# Side-chain edits in a helical minibinder for CheD

The starting design was an 82-residue minibinder that rested two helices against its target, the probable chemoreceptor glutamine deamidase CheD. All structures and binding outcomes described here came from computational prediction, and none was measured experimentally.

Target sequence: MSARRLILNVGDWYLGREYDFIETLLGSCVAVTFWHPQARLGGMCHYLLPRRPKEHSGQLADTRYGDETLQLMLKRIKALGFHWPDFEIGLYGGGRIFPAEPATESIGRQNTQFALDYFKQLKLGIARKDINGKGYRYIRLNVYKGTIDMLRDKKLLGSSHAAAKESEQ

Starting binder sequence: EEEEETEEEKEERKKKRIKELLKQFRKQMKMLRDASEPEFAEEGMSKEEYDERMEESEDKFIRSAAEDLLELADDDDDDDDD

Binder helix 1 ran from the target's strand residues Arg5, Ile7, Glu23 and Leu25, past the Gly27–Cys29 loop, to Phe98. Along the way, binder Leu21 and Phe25 made nonpolar contacts, and binder Gln28 hydrogen-bonded to the target backbone. Helix 2 lay against the target's Ile97–Pro99 loop, Tyr136 and Tyr138. Each round edited the best design so far, called the baseline, and was compared with it.

## Round 1: R17A

With R17A, in helix 1, computed binding went down sharply. Binder Arg17 had formed a salt bridge with target Glu23 while lying against the like-charged target Arg5. The alanine variant could not be placed reliably on the target. A methyl group offers neither the reach nor the polarity of arginine, so removing the charge repulsion apparently did not repay the lost contacts.

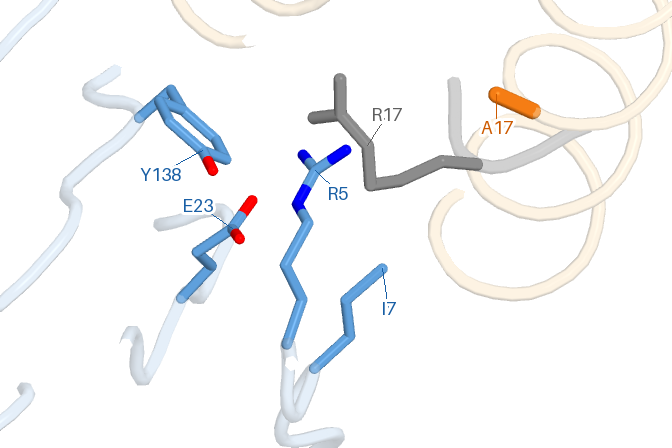
R17A near target Arg5, Ile7, Glu23 and Tyr138, with the old side chain in gray, the new one in orange and target residues in blue. Each close-up shows one of several predicted models, with close polar atoms joined by dashes; the text goes by what most predictions agree on, which may be fewer bonds.

## Round 2: R17H

R17H made the design more likely to bind, by the model, and became the baseline. His17 replaced the salt bridge to target Glu23 with a hydrogen bond, still touched target Arg5 and added contact with target Ile7. Histidine is mostly uncharged at neutral pH, so it plausibly kept a polar link to the glutamate without repelling the arginine. Binder Arg13 also ceased to crowd target Arg5, although binder Ser64 lost its hydrogen bond to target Asp153.

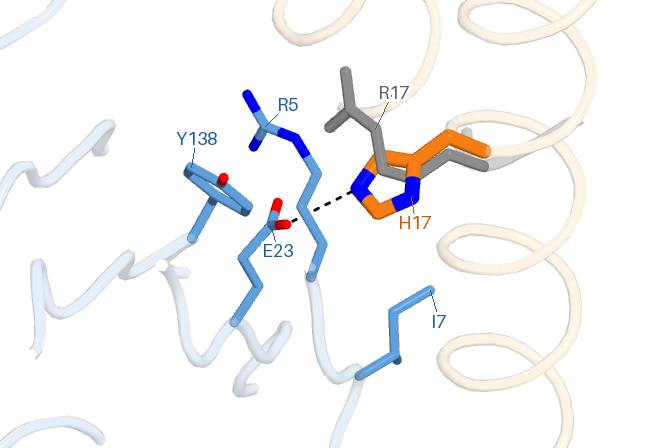
R17H beside target Arg5, Ile7, Glu23 and Tyr138.

## Round 3: Q24M

The helix 1 edit Q24M was far inferior by the score and was dropped. In the baseline, binder Gln24 hydrogen-bonded to Asn9 in a target loop. Met24 touched both Asn9 and Ile7 of the target but made no such bond, and binder His17, Gln28 and Leu32 each lost some contact. Extra nonpolar contact seemed a poor substitute for pairing one amide with another.

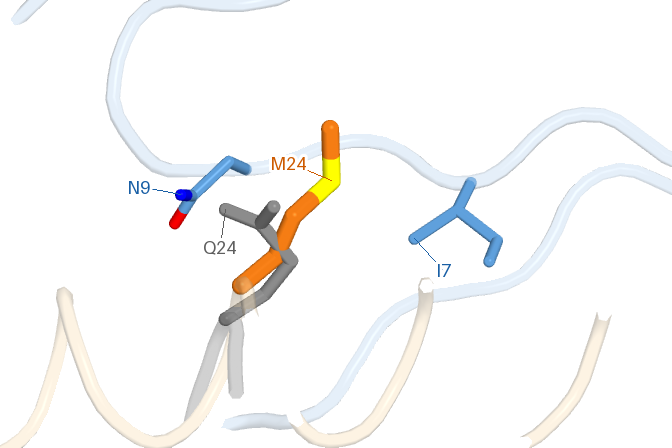
Q24M with target Ile7 and Asn9.

## Round 4: M29N

Computed binding fell steeply with M29N, and the baseline was kept. Binder Met29, in helix 1, had only grazed target Ile97 and Phe98, yet the asparagine variant had no dependable bound position. Such light contacts do not explain so large a loss. The methionine may have supported the binder's own helix packing, or a short polar amide may have been unwelcome beside these hydrophobic residues.

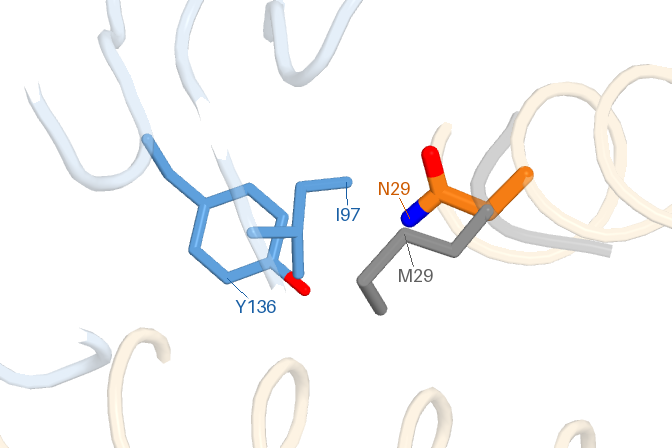
M29N near target Ile97 and Tyr136.

## Round 5: A65K

A65K, in helix 2, left the design much less likely to bind, by the model, and was discarded. Binder Ala65 had sat against target Tyr136. Lys65 instead hydrogen-bonded to the backbone of target Arg152, and the binder shifted. Despite new contacts elsewhere, binder Gln28 lost its hydrogen bond to the backbone of target Gly27, binder Met31 left target Leu48, and binder Arg13 again approached target Arg5. The long side chain probably did not fit where helix 2 came close to the tyrosine.

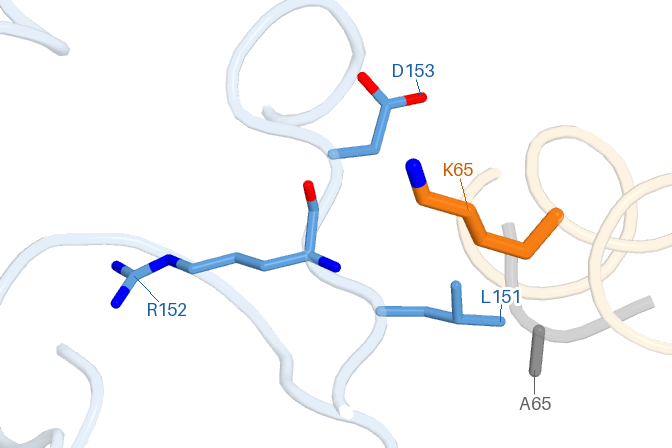
A65K with target Leu151, Arg152 and Asp153, the old binder laid onto the new pose.

## Round 6: F25W

F25W sent computed binding far down and was not retained. Binder Phe25, in helix 1, had nestled against target Leu25, Gly27 and Tyr136. Trp25 kept Leu25 and Tyr136 but lost Gly27, and the binder moved, separating its Gln28 from target Leu26 and its Met31 from target Leu48. The larger indole ring was likely too bulky for a site that accommodated a phenyl ring.

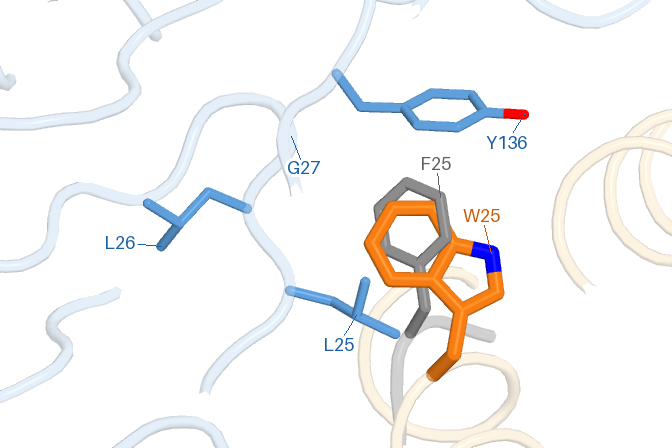
F25W among target Leu25, Leu26, Gly27 and Tyr136.

## Round 7: A65F

By the score, A65F was greatly inferior, so Ala65 stayed. Where the binder's alanine had met target Tyr136, phenylalanine left the model without a trustworthy arrangement of the complex. A charged chain and an aromatic ring had now both fared badly here, which pointed to limited space more than to polarity.

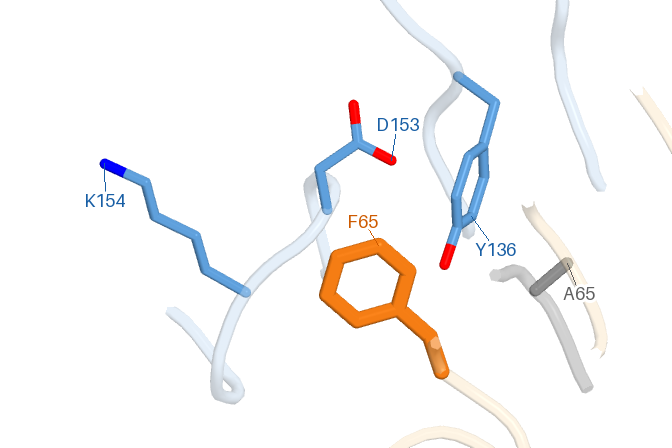
A65F near target Tyr136, Asp153 and Lys154, the variant laid onto the earlier design's pose.

## Round 8: D76Y

D76Y left computed binding about level and was not adopted. In the baseline, binder Asp76, in helix 2, formed a salt bridge with target Arg140. Tyr76 gave this up, lay against target Arg5, hydrogen-bonded to it through its own backbone, and also hydrogen-bonded to target Glu23. The new interactions may simply have offset the old one, or this edge of the interface may have contributed little.

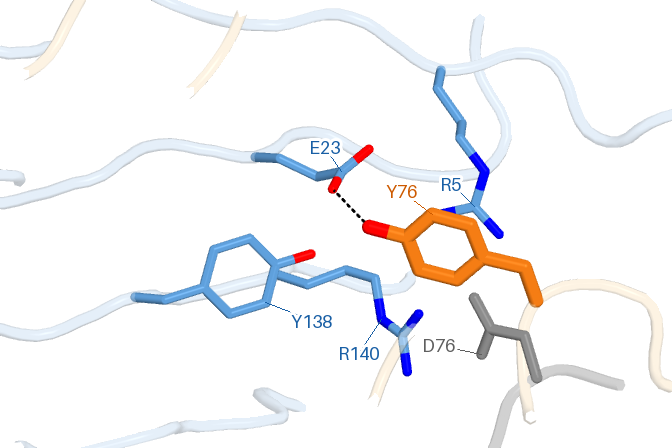
D76Y with target Arg5, Glu23, Tyr138 and Arg140, the old binder laid onto the new pose.

## Round 9: L32T

Computed binding went up with L32T, and the edit joined R17H in the baseline. Binder Leu32, in helix 1, had touched target Ser28, Cys29, Leu48 and Phe98. Thr32 kept Phe98, met Ile107 and released the others, while binder Gln28 lost contact with target Leu26. The contacts alone do not account for the gain. One possibility is that a smaller, partly polar side chain sat more easily beside the Ser28 loop while still offering a methyl group to its hydrophobic neighbors.

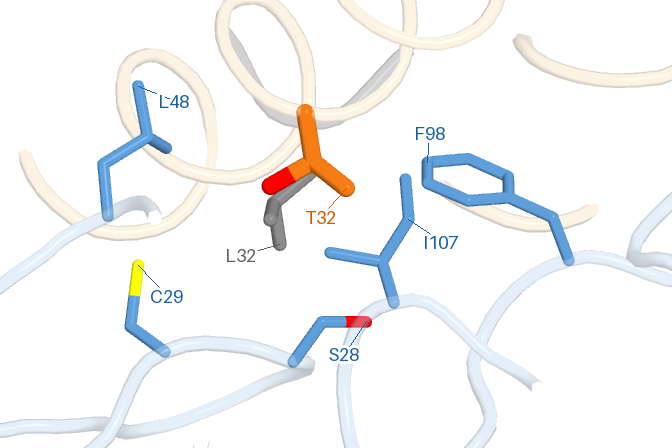
L32T amid target Ser28, Cys29, Leu48, Phe98 and Ile107.

## Round 10: Q24N

After Q24N the design was about as likely to bind as before, by the model, and Gln24 was kept. Although shorter by a methylene, binder Asn24 preserved both the contact and the hydrogen bond with target Asn9, and binder Gln28 regained target Leu26. Set beside the methionine result, this suggested that the amide mattered more than the exact length of the side chain.

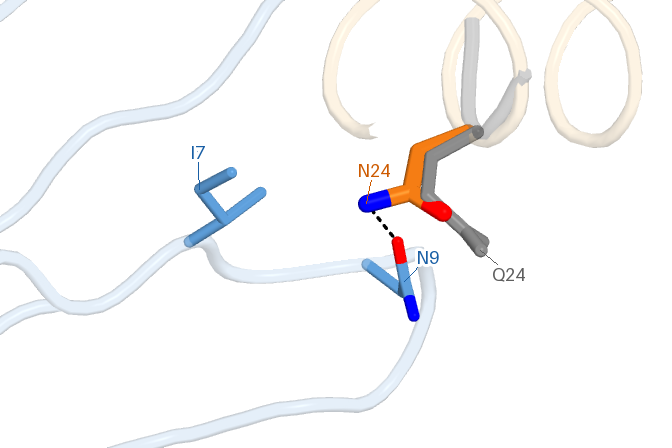
Q24N with target Ile7 and Asn9.

## Round 11: E2D

E2D was on a par with the baseline by the score and was not carried forward. Neither glutamate nor aspartate at this position in the binder's N-terminal loop held a lasting contact with the target. The edit also preserved the negative charge, so little change at the interface was to be expected.

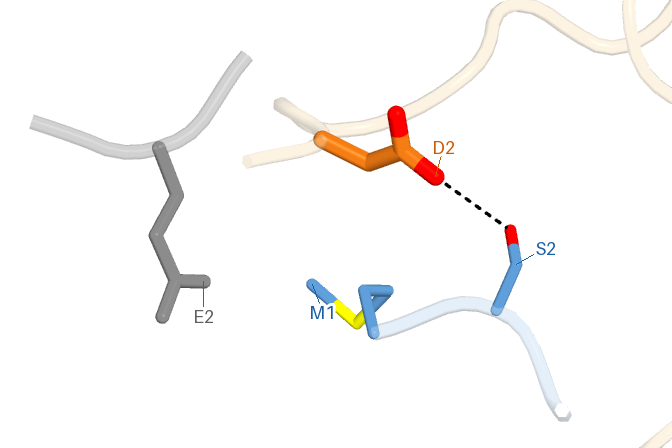
E2D with target Met1 and Ser2, the old binder laid onto the new pose.

## Round 12: F25V

With F25V, the design became far less likely to bind, by the model, and the baseline stood. Binder Phe25 had spanned target Leu25, Gly27 and Tyr136, whereas the valine variant could not be docked with any certainty. Valine is probably too short to fill that space, and its β-branching is less favorable in a helix. Together with F25W, this implied a narrow size preference that hydrophobicity alone did not satisfy.

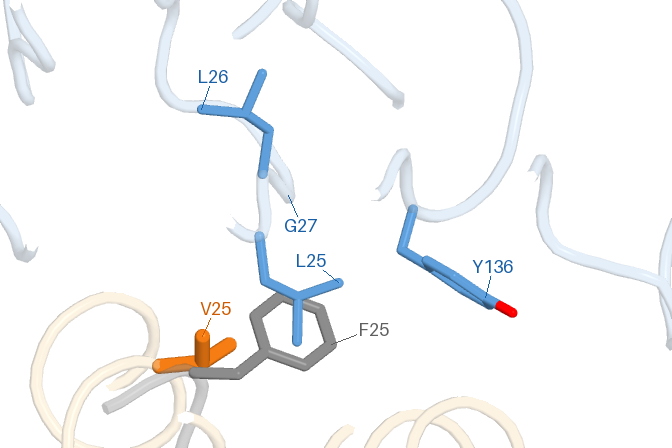
F25V among target Leu25, Leu26, Gly27 and Tyr136.

## Round 13: E1N

Computed binding hardly moved with E1N, which was set aside. The binder's first residue had no persistent target contact as either glutamate or asparagine, so its charge appeared unimportant. Binder Phe25 picked up a contact with target Leu26, without evident benefit.

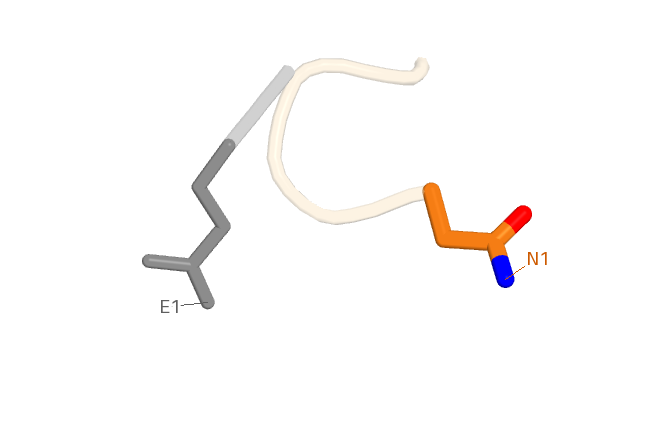
E1N, with the old binder laid onto the new pose and no target residue close enough to be drawn.

## Round 14: L72F

The helix 2 edit L72F was roughly equivalent by the score, and Leu72 remained. The binder's leucine had touched target Tyr138 and Leu151, while Phe72 touched only Leu151. Elsewhere, binder Phe61 gained contact with target Asp153, and binder Asp68 no longer lay against target Lys154. The site seemed to tolerate a larger hydrophobic group without rewarding it.

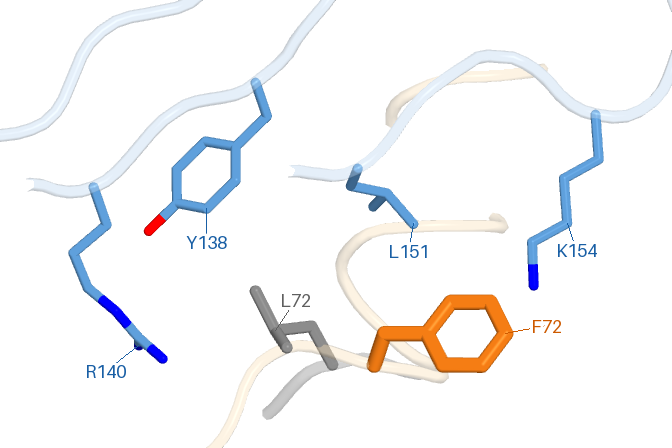
L72F near target Tyr138, Arg140, Leu151 and Lys154.

## Round 15: H17F

H17F lowered computed binding and was not kept. Binder Phe17 touched target Arg5, Ile7 and Glu23, but lacked the hydrogen bond that His17 made to Glu23. A ring alone therefore appeared insufficient. Of the residues tried here, only histidine combined bulk, hydrogen bonding and little positive charge, which may explain its advantage.

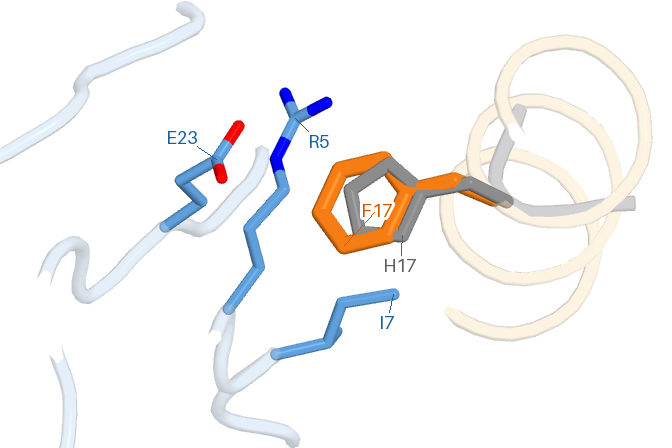
H17F beside target Arg5, Ile7 and Glu23.

## Final design: R17H/L32T

The best design overall carried R17H/L32T. It was far superior to the start by the score, and its interface was predicted with confidence.

Final binder sequence: EEEEETEEEKEERKKKHIKELLKQFRKQMKMTRDASEPEFAEEGMSKEEYDERMEESEDKFIRSAAEDLLELADDDDDDDDD

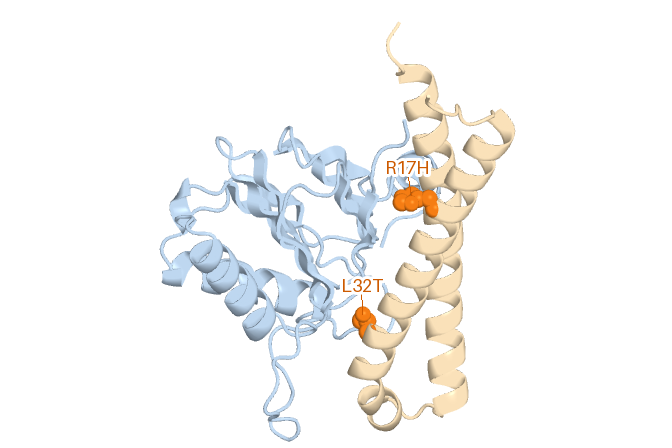
The whole final complex, with the target in pale blue, the binder in pale orange and the side chains that differ from the start as orange spheres.

## What the predictions favor against CheD

On binder helix 1, the predictions favored a largely neutral, hydrogen-bonding ring at position 17, where histidine paired with target Glu23 next to Arg5. Position 24 called for an amide, glutamine or asparagine, facing target Asn9. Position 25 preferred phenylalanine against target Leu25, Gly27 and Tyr136. Methionine was favored over asparagine at position 29, near target Ile97, and threonine over leucine at position 32, near target Phe98 and Ile107. On helix 2, position 65 appeared to need a small side chain against target Tyr136.

Binder Leu21, Gln28, Met31, Met54, Phe61 and Asp68 also lined the modelled interface, but they were never edited, so their preferences remained untested. Binder positions 1, 2, 72 and 76 tolerated the substitutions tried.

The predictions argued against bulk at binder position 65, a much larger or smaller residue at 25, a short polar residue at 29, and the loss of hydrogen bonding at 17 or 24. Positive charge beside target Arg5 also appeared best avoided, provided that the polar link to Glu23 was preserved.